The target is a putative amidophosphoribosyltransferase from Nitrospirota, or possibly one domain of it. Its site is a mostly helical surface where hydrophobic and charged side chains lie close together. Every structure and binding effect described here comes from computation, not measurement.

Target sequence: MRKPPFFSKTHCFGIYSSILSEAINLFKFHGIKRLSRPLGRFLLEFNISGIEAIVPVPLSPEGLRRRGFNQSLLLAKAVSDNKNIPLIMDGLLKKTETRPQVGLPAKERARNLKGAFVAAKQFTGKRIMLVDDVMTTGATANECSRQLLKAGASEVVVLTLARAAVL

The starting design is a 64-residue minibinder: SLREKLEIARKKVFAQMDKIKEYRKKHPDEDYSSARNVYLEKKLVKLLFDFIDTRKAVKAYEAQ

Here is the predicted structure of the unmutated complex.
């Protein structure tokens, strides 16, 4: 029996395939930061009334050096600017680089992520929007949500561009 | 039809993605901030916005 997630709800624009996966690959792995504008526009389709702060899923310091920018931060900024909701860009920190999650059993994926994130701010009583570019198993979103709740958030709603296809 | 326009918009996006990939293969030492790379990227952005707008129109029409 699976434990319920710490996030209450997810909004996902589409399946990680076809045009969406290619656009995300160019954005994420080929450094085409300009794509944050059209990709961020996909996220504006959701009704997020009642959200009081937006927090991006962070990269580790090593991940940021390697990639040059945080994709989730750029997407979160697009939502924050349009919806006039505060962006707390340093609300979560990723302490260390974690092993790739692909190919691991679900239990091991959750174990690898436990303790990898920490809330760097208090979120007492706030409804938080957590932004990431792609959700696979939800393990990252779940651990980030756990840390936000531990820091006092009343609810965490997850917003992503894409969800990986079910195997 | 709107469905036909959406397919045309989709094909234009993929074609532009291929152009960027091919250009970078042919010019591996060229800085990505070059005028040509910037032009190709801006064109992709415009085509993606067109695809997004066309997709929204299809969804709105089919929701009636």

Its first helix lies against target Ile19, Glu22 and Leu26, while its second runs from target Ile32 and Arg34 past Pro38 to Arg41, Phe42 and Glu45. Each candidate edits the binder and is compared with the parent sequence, the best design so far.

Up, down or flat: where does p.Glu41Met + p.Asp53Glu + p.Arg55Trp send binding?

Prediction: Down, sharply. In the parent, these second-helix residues form salt bridges with target Arg34, Arg41 and Glu45, respectively. Methionine and tryptophan remove two of the charges, and glutamate lengthens the third side chain. No reliable pose emerges, and the blame cannot be divided.

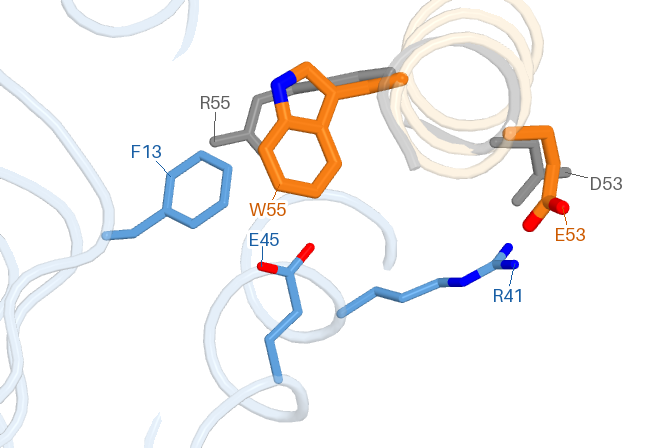
With the candidate laid onto the parent's pose, p.Arg55Trp and p.Asp53Glu appear by target Phe13, Arg41 and Glu45 (old side chains gray, new orange, target blue). In every panel, a dashed line is a polar contact in that particular model; the description keeps to bonds found in a majority of the models.

Is p.Glu41Tyr good or bad for binding?

Prediction: Very bad. Binder Glu41 rests on target Ile32 and pairs with target Arg34. Tyrosine is bulkier and uncharged, and this edit alone leaves the placement uncertain, suggesting that the acid helps anchor the binder.

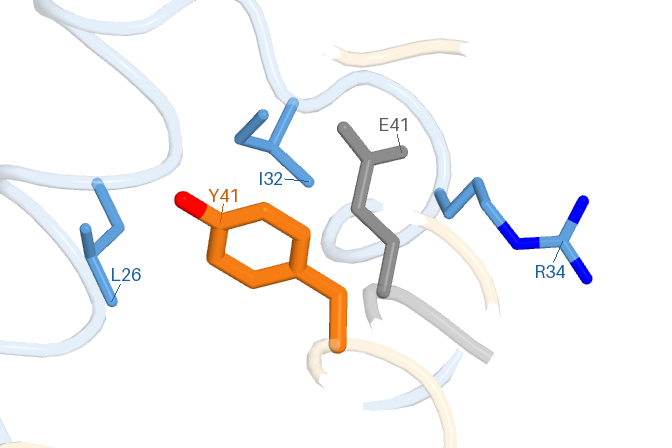
Here p.Glu41Tyr is shown with target Leu26, Ile32 and Arg34.

Would p.Ile20Ala + p.Val38Thr + p.Leu48Ile help or hurt the interaction?

Prediction: Hurt, badly. Binder Ile20, on the first helix, only grazes target Ile32, while Val38 and Leu48, on the second, lean on target Arg34 and Pro38. The edits respectively shrink, add polarity and shift a branch toward the backbone. Any might loosen the fit, but no dependable pose shows which.

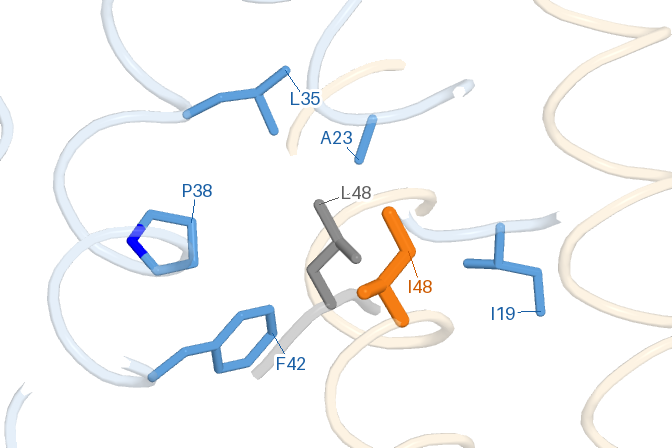
The p.Leu48Ile edit sits among target Ile19, Ala23, Leu35, Pro38 and Phe42.

What is the binding outcome of p.Lys42Arg + p.Phe49Val?

Prediction: Impaired binding. Binder Lys42 lies against target Arg34, and arginine puts a like charge close to it. Binder Phe49 covers target Arg37, Pro38 and Arg41, whereas valine just brushes the last two. Repulsion, lost packing or both may be responsible.

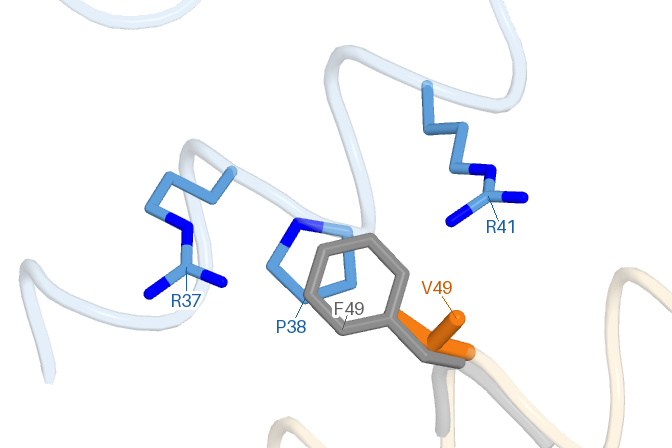
Target Arg37, Pro38 and Arg41 are drawn with p.Phe49Val.

Would p.Arg10Gln bind less well than the parent sequence?

Prediction: No, about as well. Arginine and glutamine at this first-helix position both skim target Ser18 and Ile19, so the charge seems to matter little. The parent stays.

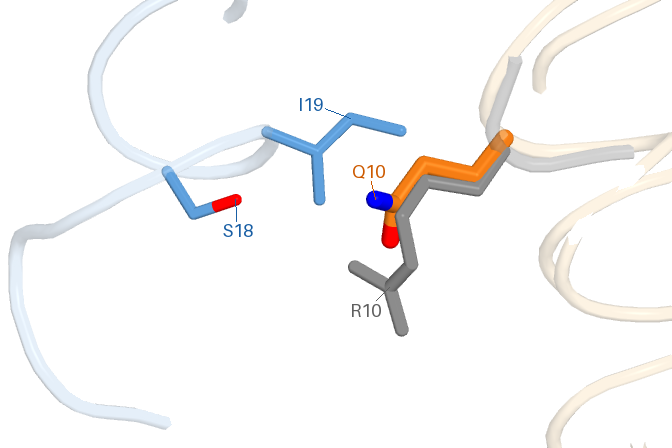
This view shows p.Arg10Gln with target Ser18 and Ile19.

Does p.Leu44Tyr move binding up, down or not at all?

Prediction: Down, steeply. Binder Leu44, on the second helix, nestles against target Leu35. With tyrosine there is no trustworthy pose, perhaps because a rigid ring fits this aliphatic contact poorly.

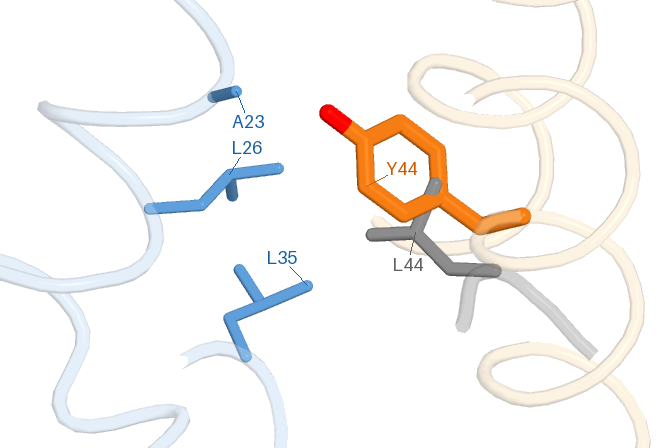
The p.Leu44Tyr edit appears with target Ala23, Leu26 and Leu35.

Good or bad for binding: p.Phe49Trp?

Prediction: Bad, by a wide margin. Tryptophan meets target Arg37, Pro38 and Arg41 just as phenylalanine does. The larger ring gains no new partner, and the contacts do not explain the loss.

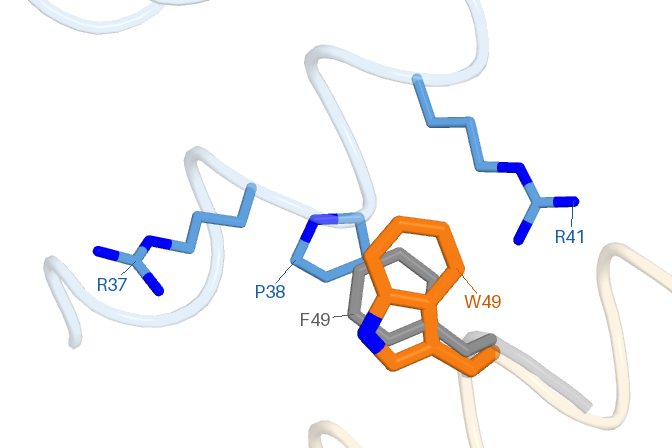
Here p.Phe49Trp faces target Arg37, Pro38 and Arg41.

Would p.Phe49Asn + p.Lys59Leu help or hurt?

Prediction: Help. Asparagine trades the ring's broad packing for a hydrogen bond to target Arg41, plausibly a good match for this arginine-lined surface. Further along the helix, binder Lys59 scarcely reaches target Glu45, and leucine makes no lasting contact. Neither edit is isolated, and both enter the parent sequence.

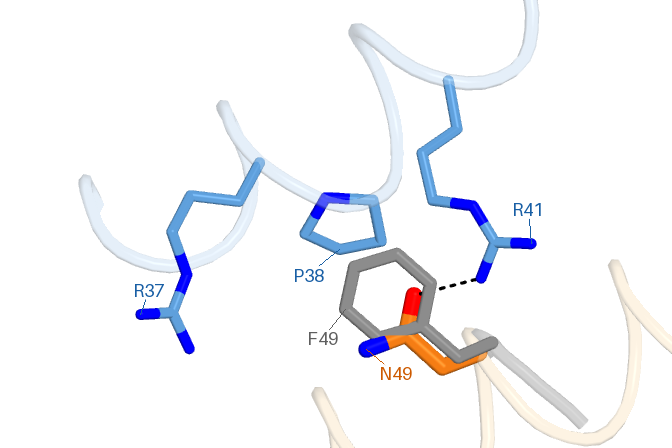
The p.Phe49Asn edit is drawn with target Arg37, Pro38 and Arg41.

How would you characterise binding after p.Ile52Lys?

Prediction: Severely impaired. Binder Ile52, on the second helix, sits against target Pro38, Arg41 and Phe42. A flexible, positive lysine may pack poorly and repel that arginine, though the pose is too uncertain to tell.

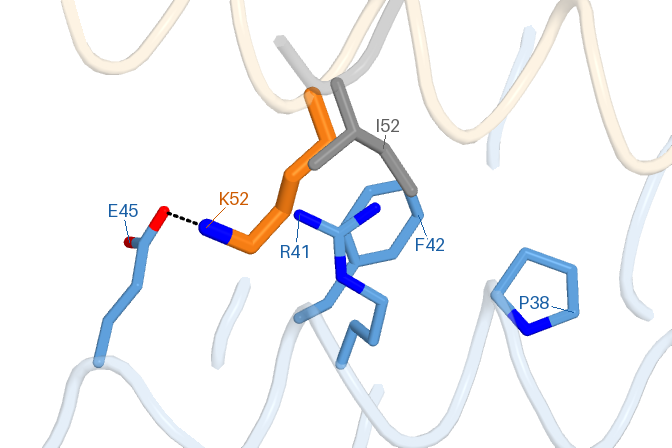
Target Pro38, Arg41, Phe42 and Glu45 surround p.Ile52Lys.

Would p.Val38Ile + p.Leu44Phe bind less well than the parent sequence?

Prediction: Yes, far less well. Isoleucine has less contact with target Arg34 than valine does, while phenylalanine keeps target Leu35 and adds Leu26. Extra contact need not mean a better fit. The ring is suspect, given tyrosine's result here, but is not tested alone.

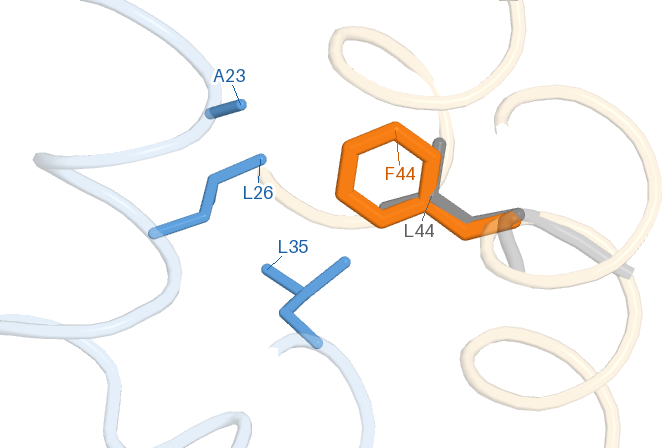
This view shows p.Leu44Phe with target Ala23, Leu26 and Leu35.

Up, down or flat: what does p.Val38Met + p.Glu41Arg do to binding?

Prediction: Down, a long way. Methionine hardly reaches target Arg34. The new arginine still rests on target Ile32 but replaces the salt bridge to Arg34 with a like-charge encounter, a likely cost. Binder Arg24 also loses its packing against target Ile32.

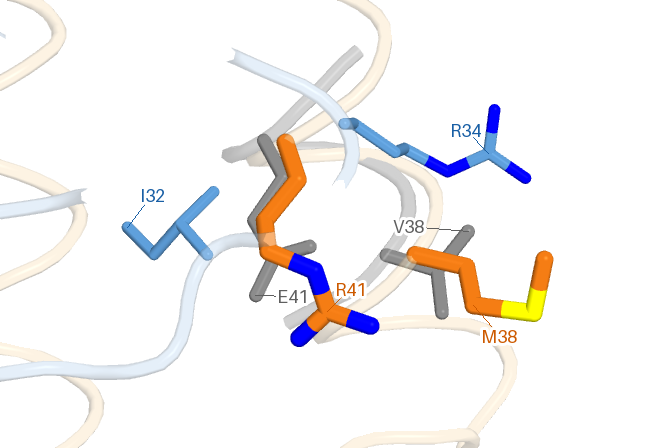
Both p.Glu41Arg and p.Val38Met appear with target Ile32 and Arg34.

Is p.Lys21Asn + p.Lys42Glu + p.Asp53His good or bad for binding?

Prediction: Very bad. Binder Lys21, on the first helix, and Asp53 give up the charges that pair with target Glu22 and Arg41. Glutamate at 42 should ease repulsion with target Arg34, but the candidate has no credible pose, so the edits cannot be judged separately.

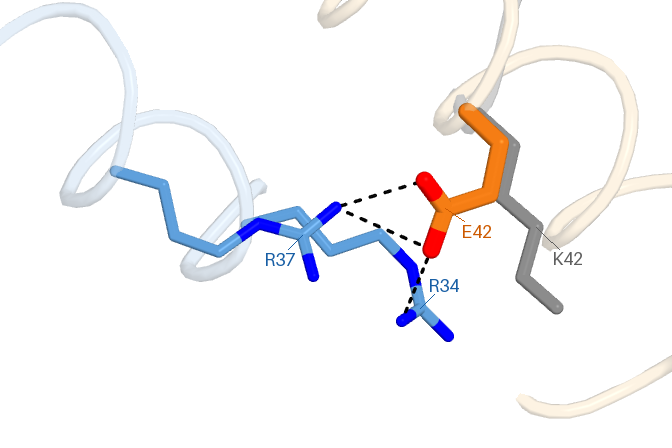
Here p.Lys42Glu is shown with target Arg34 and Arg37.

Would p.Phe14Tyr + p.Phe51Ile help or hurt the interaction?

Prediction: Hurt, greatly. On the first helix, tyrosine preserves the packing against target Ser18 and Ile19 and adds a hydrogen bond to the latter's backbone. On the second, isoleucine nearly loses the hold that Phe51 has on target Ile19. That lost hydrophobic cover may outweigh the new bond.

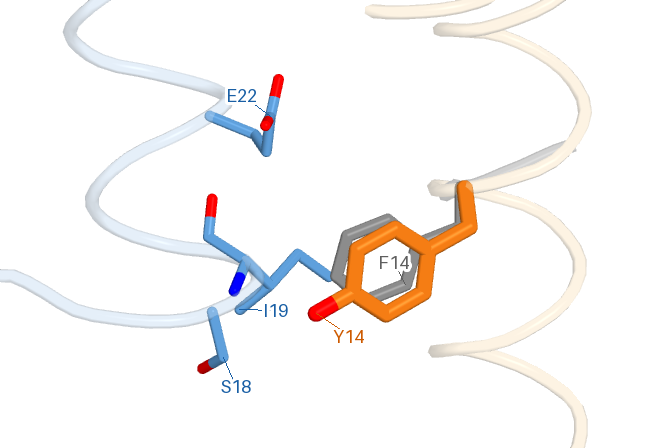
The p.Phe14Tyr edit lies by target Ser18, Ile19 and Glu22.

What is the binding outcome of p.Ile52His?

Prediction: Improved binding. Histidine leaves target Pro38, keeps Arg41 and Phe42, and reaches Glu45 with both packing and a hydrogen bond. A compact, largely neutral polar ring seems to suit a spot between opposite charges. Binder Lys56 also settles against target Glu45, while binder Val38 slips off target Arg34. This candidate becomes the parent sequence.

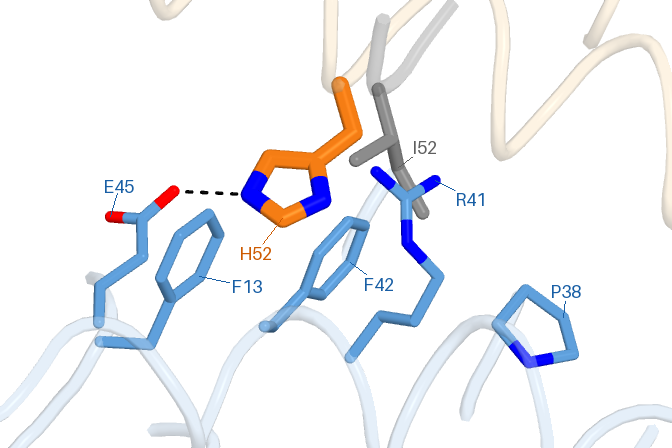
Target Phe13, Pro38, Arg41, Phe42 and Glu45 frame p.Ile52His.

Would p.Met17Phe + p.Lys42Glu + p.Phe51Trp bind less well than the parent sequence?

Prediction: No, it would bind better. On the first helix, Phe17 adds target Ile19 to methionine's contacts with Glu22, Ala23 and Leu26. Binder Trp51 extends from target Ile19 to Phe13 and Phe42, and binder Glu42 turns repulsion into salt bridges with target Arg34 and Arg37. Elsewhere, binder Val38 regains target Arg34, binder Arg55 hydrogen-bonds to the backbone of target Phe13, and binder Phe14 loses target Glu22.

Wider hydrophobic cover and matched charges probably contribute, though no edit earns sole credit. All three carry forward, including the glutamate that earlier belonged to a much poorer combination.

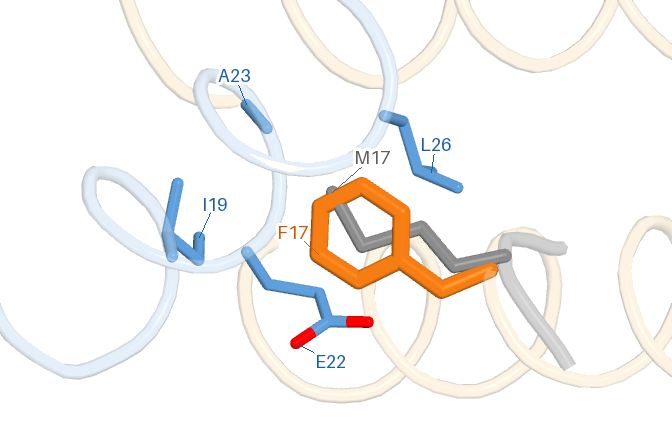
This view shows p.Met17Phe with target Ile19, Glu22, Ala23 and Leu26.

Does p.Glu42Lys + p.His52Ile send binding up, down or nowhere?

Prediction: Down, sharply. Lysine swaps the salt bridges for repulsion with target Arg34. Isoleucine recovers target Pro38 but loses Phe13 and Glu45, hydrogen bond included. Binder Asn49 also stops packing against target Arg41, and binder Trp51 and Arg55 lose contacts with target Phe13, suggesting that these neighbours depend on one another.

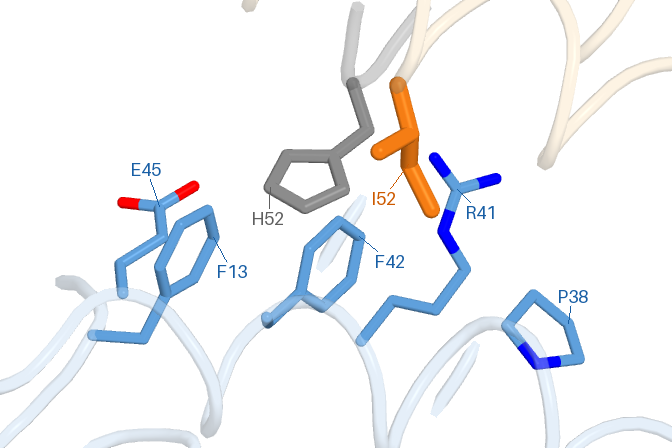
The p.His52Ile edit appears with target Phe13, Pro38, Arg41, Phe42 and Glu45.

Good or bad for binding: p.His52Arg?

Prediction: Bad. Arginine keeps histidine's packing partners and forms a salt bridge with target Glu45, but brings positive charge close to target Arg41. Although binder Lys56 no longer crowds that residue, the new repulsion may cost more than the bridge returns, consistent with lysine's result at 52.

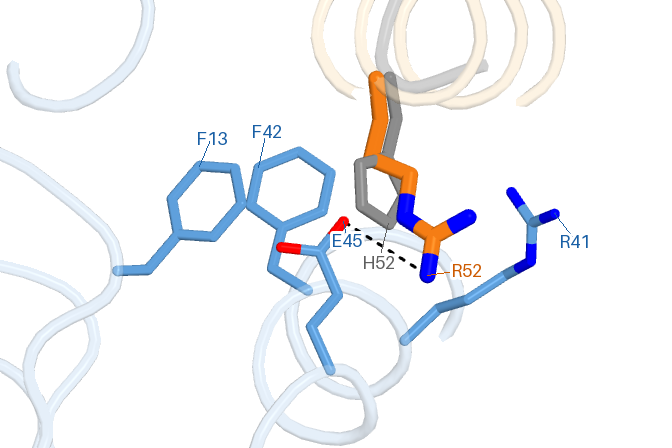
Here p.His52Arg sits among target Phe13, Arg41, Phe42 and Glu45.

Would p.Ile20Leu + p.Glu41Ala + p.Leu44Met help or hurt?

Prediction: Hurt. Leucine sits more firmly on target Ile32, methionine keeps target Leu35, and binder Lys21 gains target Leu26. Alanine, however, forfeits the salt bridge to target Arg34 and most contact with Ile32, while binder Val38 loses Arg34 too. The missing acid is the likeliest cause, since every candidate that replaces it fares worse.

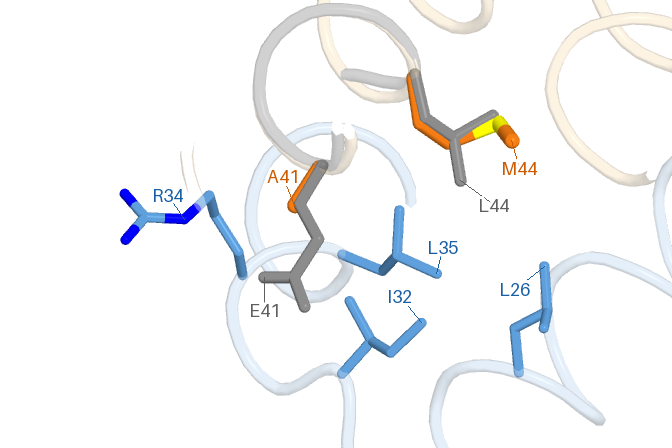
Both p.Glu41Ala and p.Leu44Met are drawn with target Leu26, Ile32, Arg34 and Leu35.

The best design overall carries p.Met17Phe + p.Lys42Glu + p.Phe49Asn + p.Phe51Trp + p.Ile52His + p.Lys59Leu. It is predicted to bind far better than the starting design, through a confidently modelled interface.

Final sequence: SLREKLEIARKKVFAQFDKIKEYRKKHPDEDYSSARNVYLEEKLVKLLNDWHDTRKAVLAYEAQ

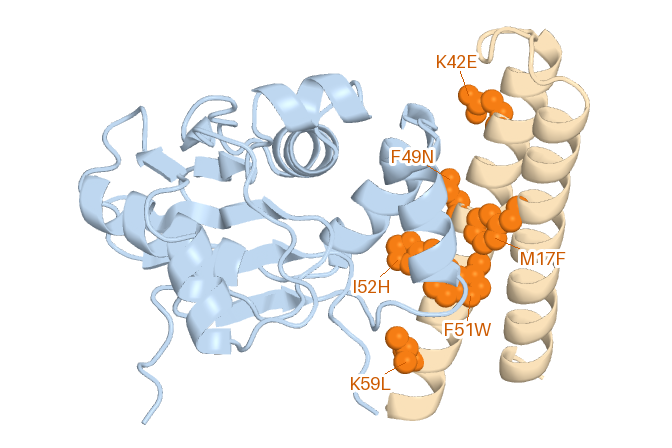
The whole final complex shows the target in pale blue and the binder in pale orange, with side chains that differ from the start as orange spheres.

What, then, does this target want? The predictions favor aromatic side chains at binder positions 14, 17 and 51 around target Ile19, with aliphatic Leu44, Val45 and Leu48 over target Leu35 and Pro38. They favor acids at binder 41, 42 and 53 facing target Arg34, Arg37 and Arg41, and they retain binder Lys21 and Arg55 opposite target Glu22 and Glu45. Near target Arg41 and Glu45, they prefer compact hydrogen-bonding residues, asparagine at binder 49 and histidine at 52. Of the adopted edits, only that histidine is tested alone.

The predictions argue against losing binder Glu41, placing positive charge at binder 41, 42 or 52, and putting a ring at 44 or tryptophan at 49. They favor new contacts that respect the charge and shape of the neighbouring target residues.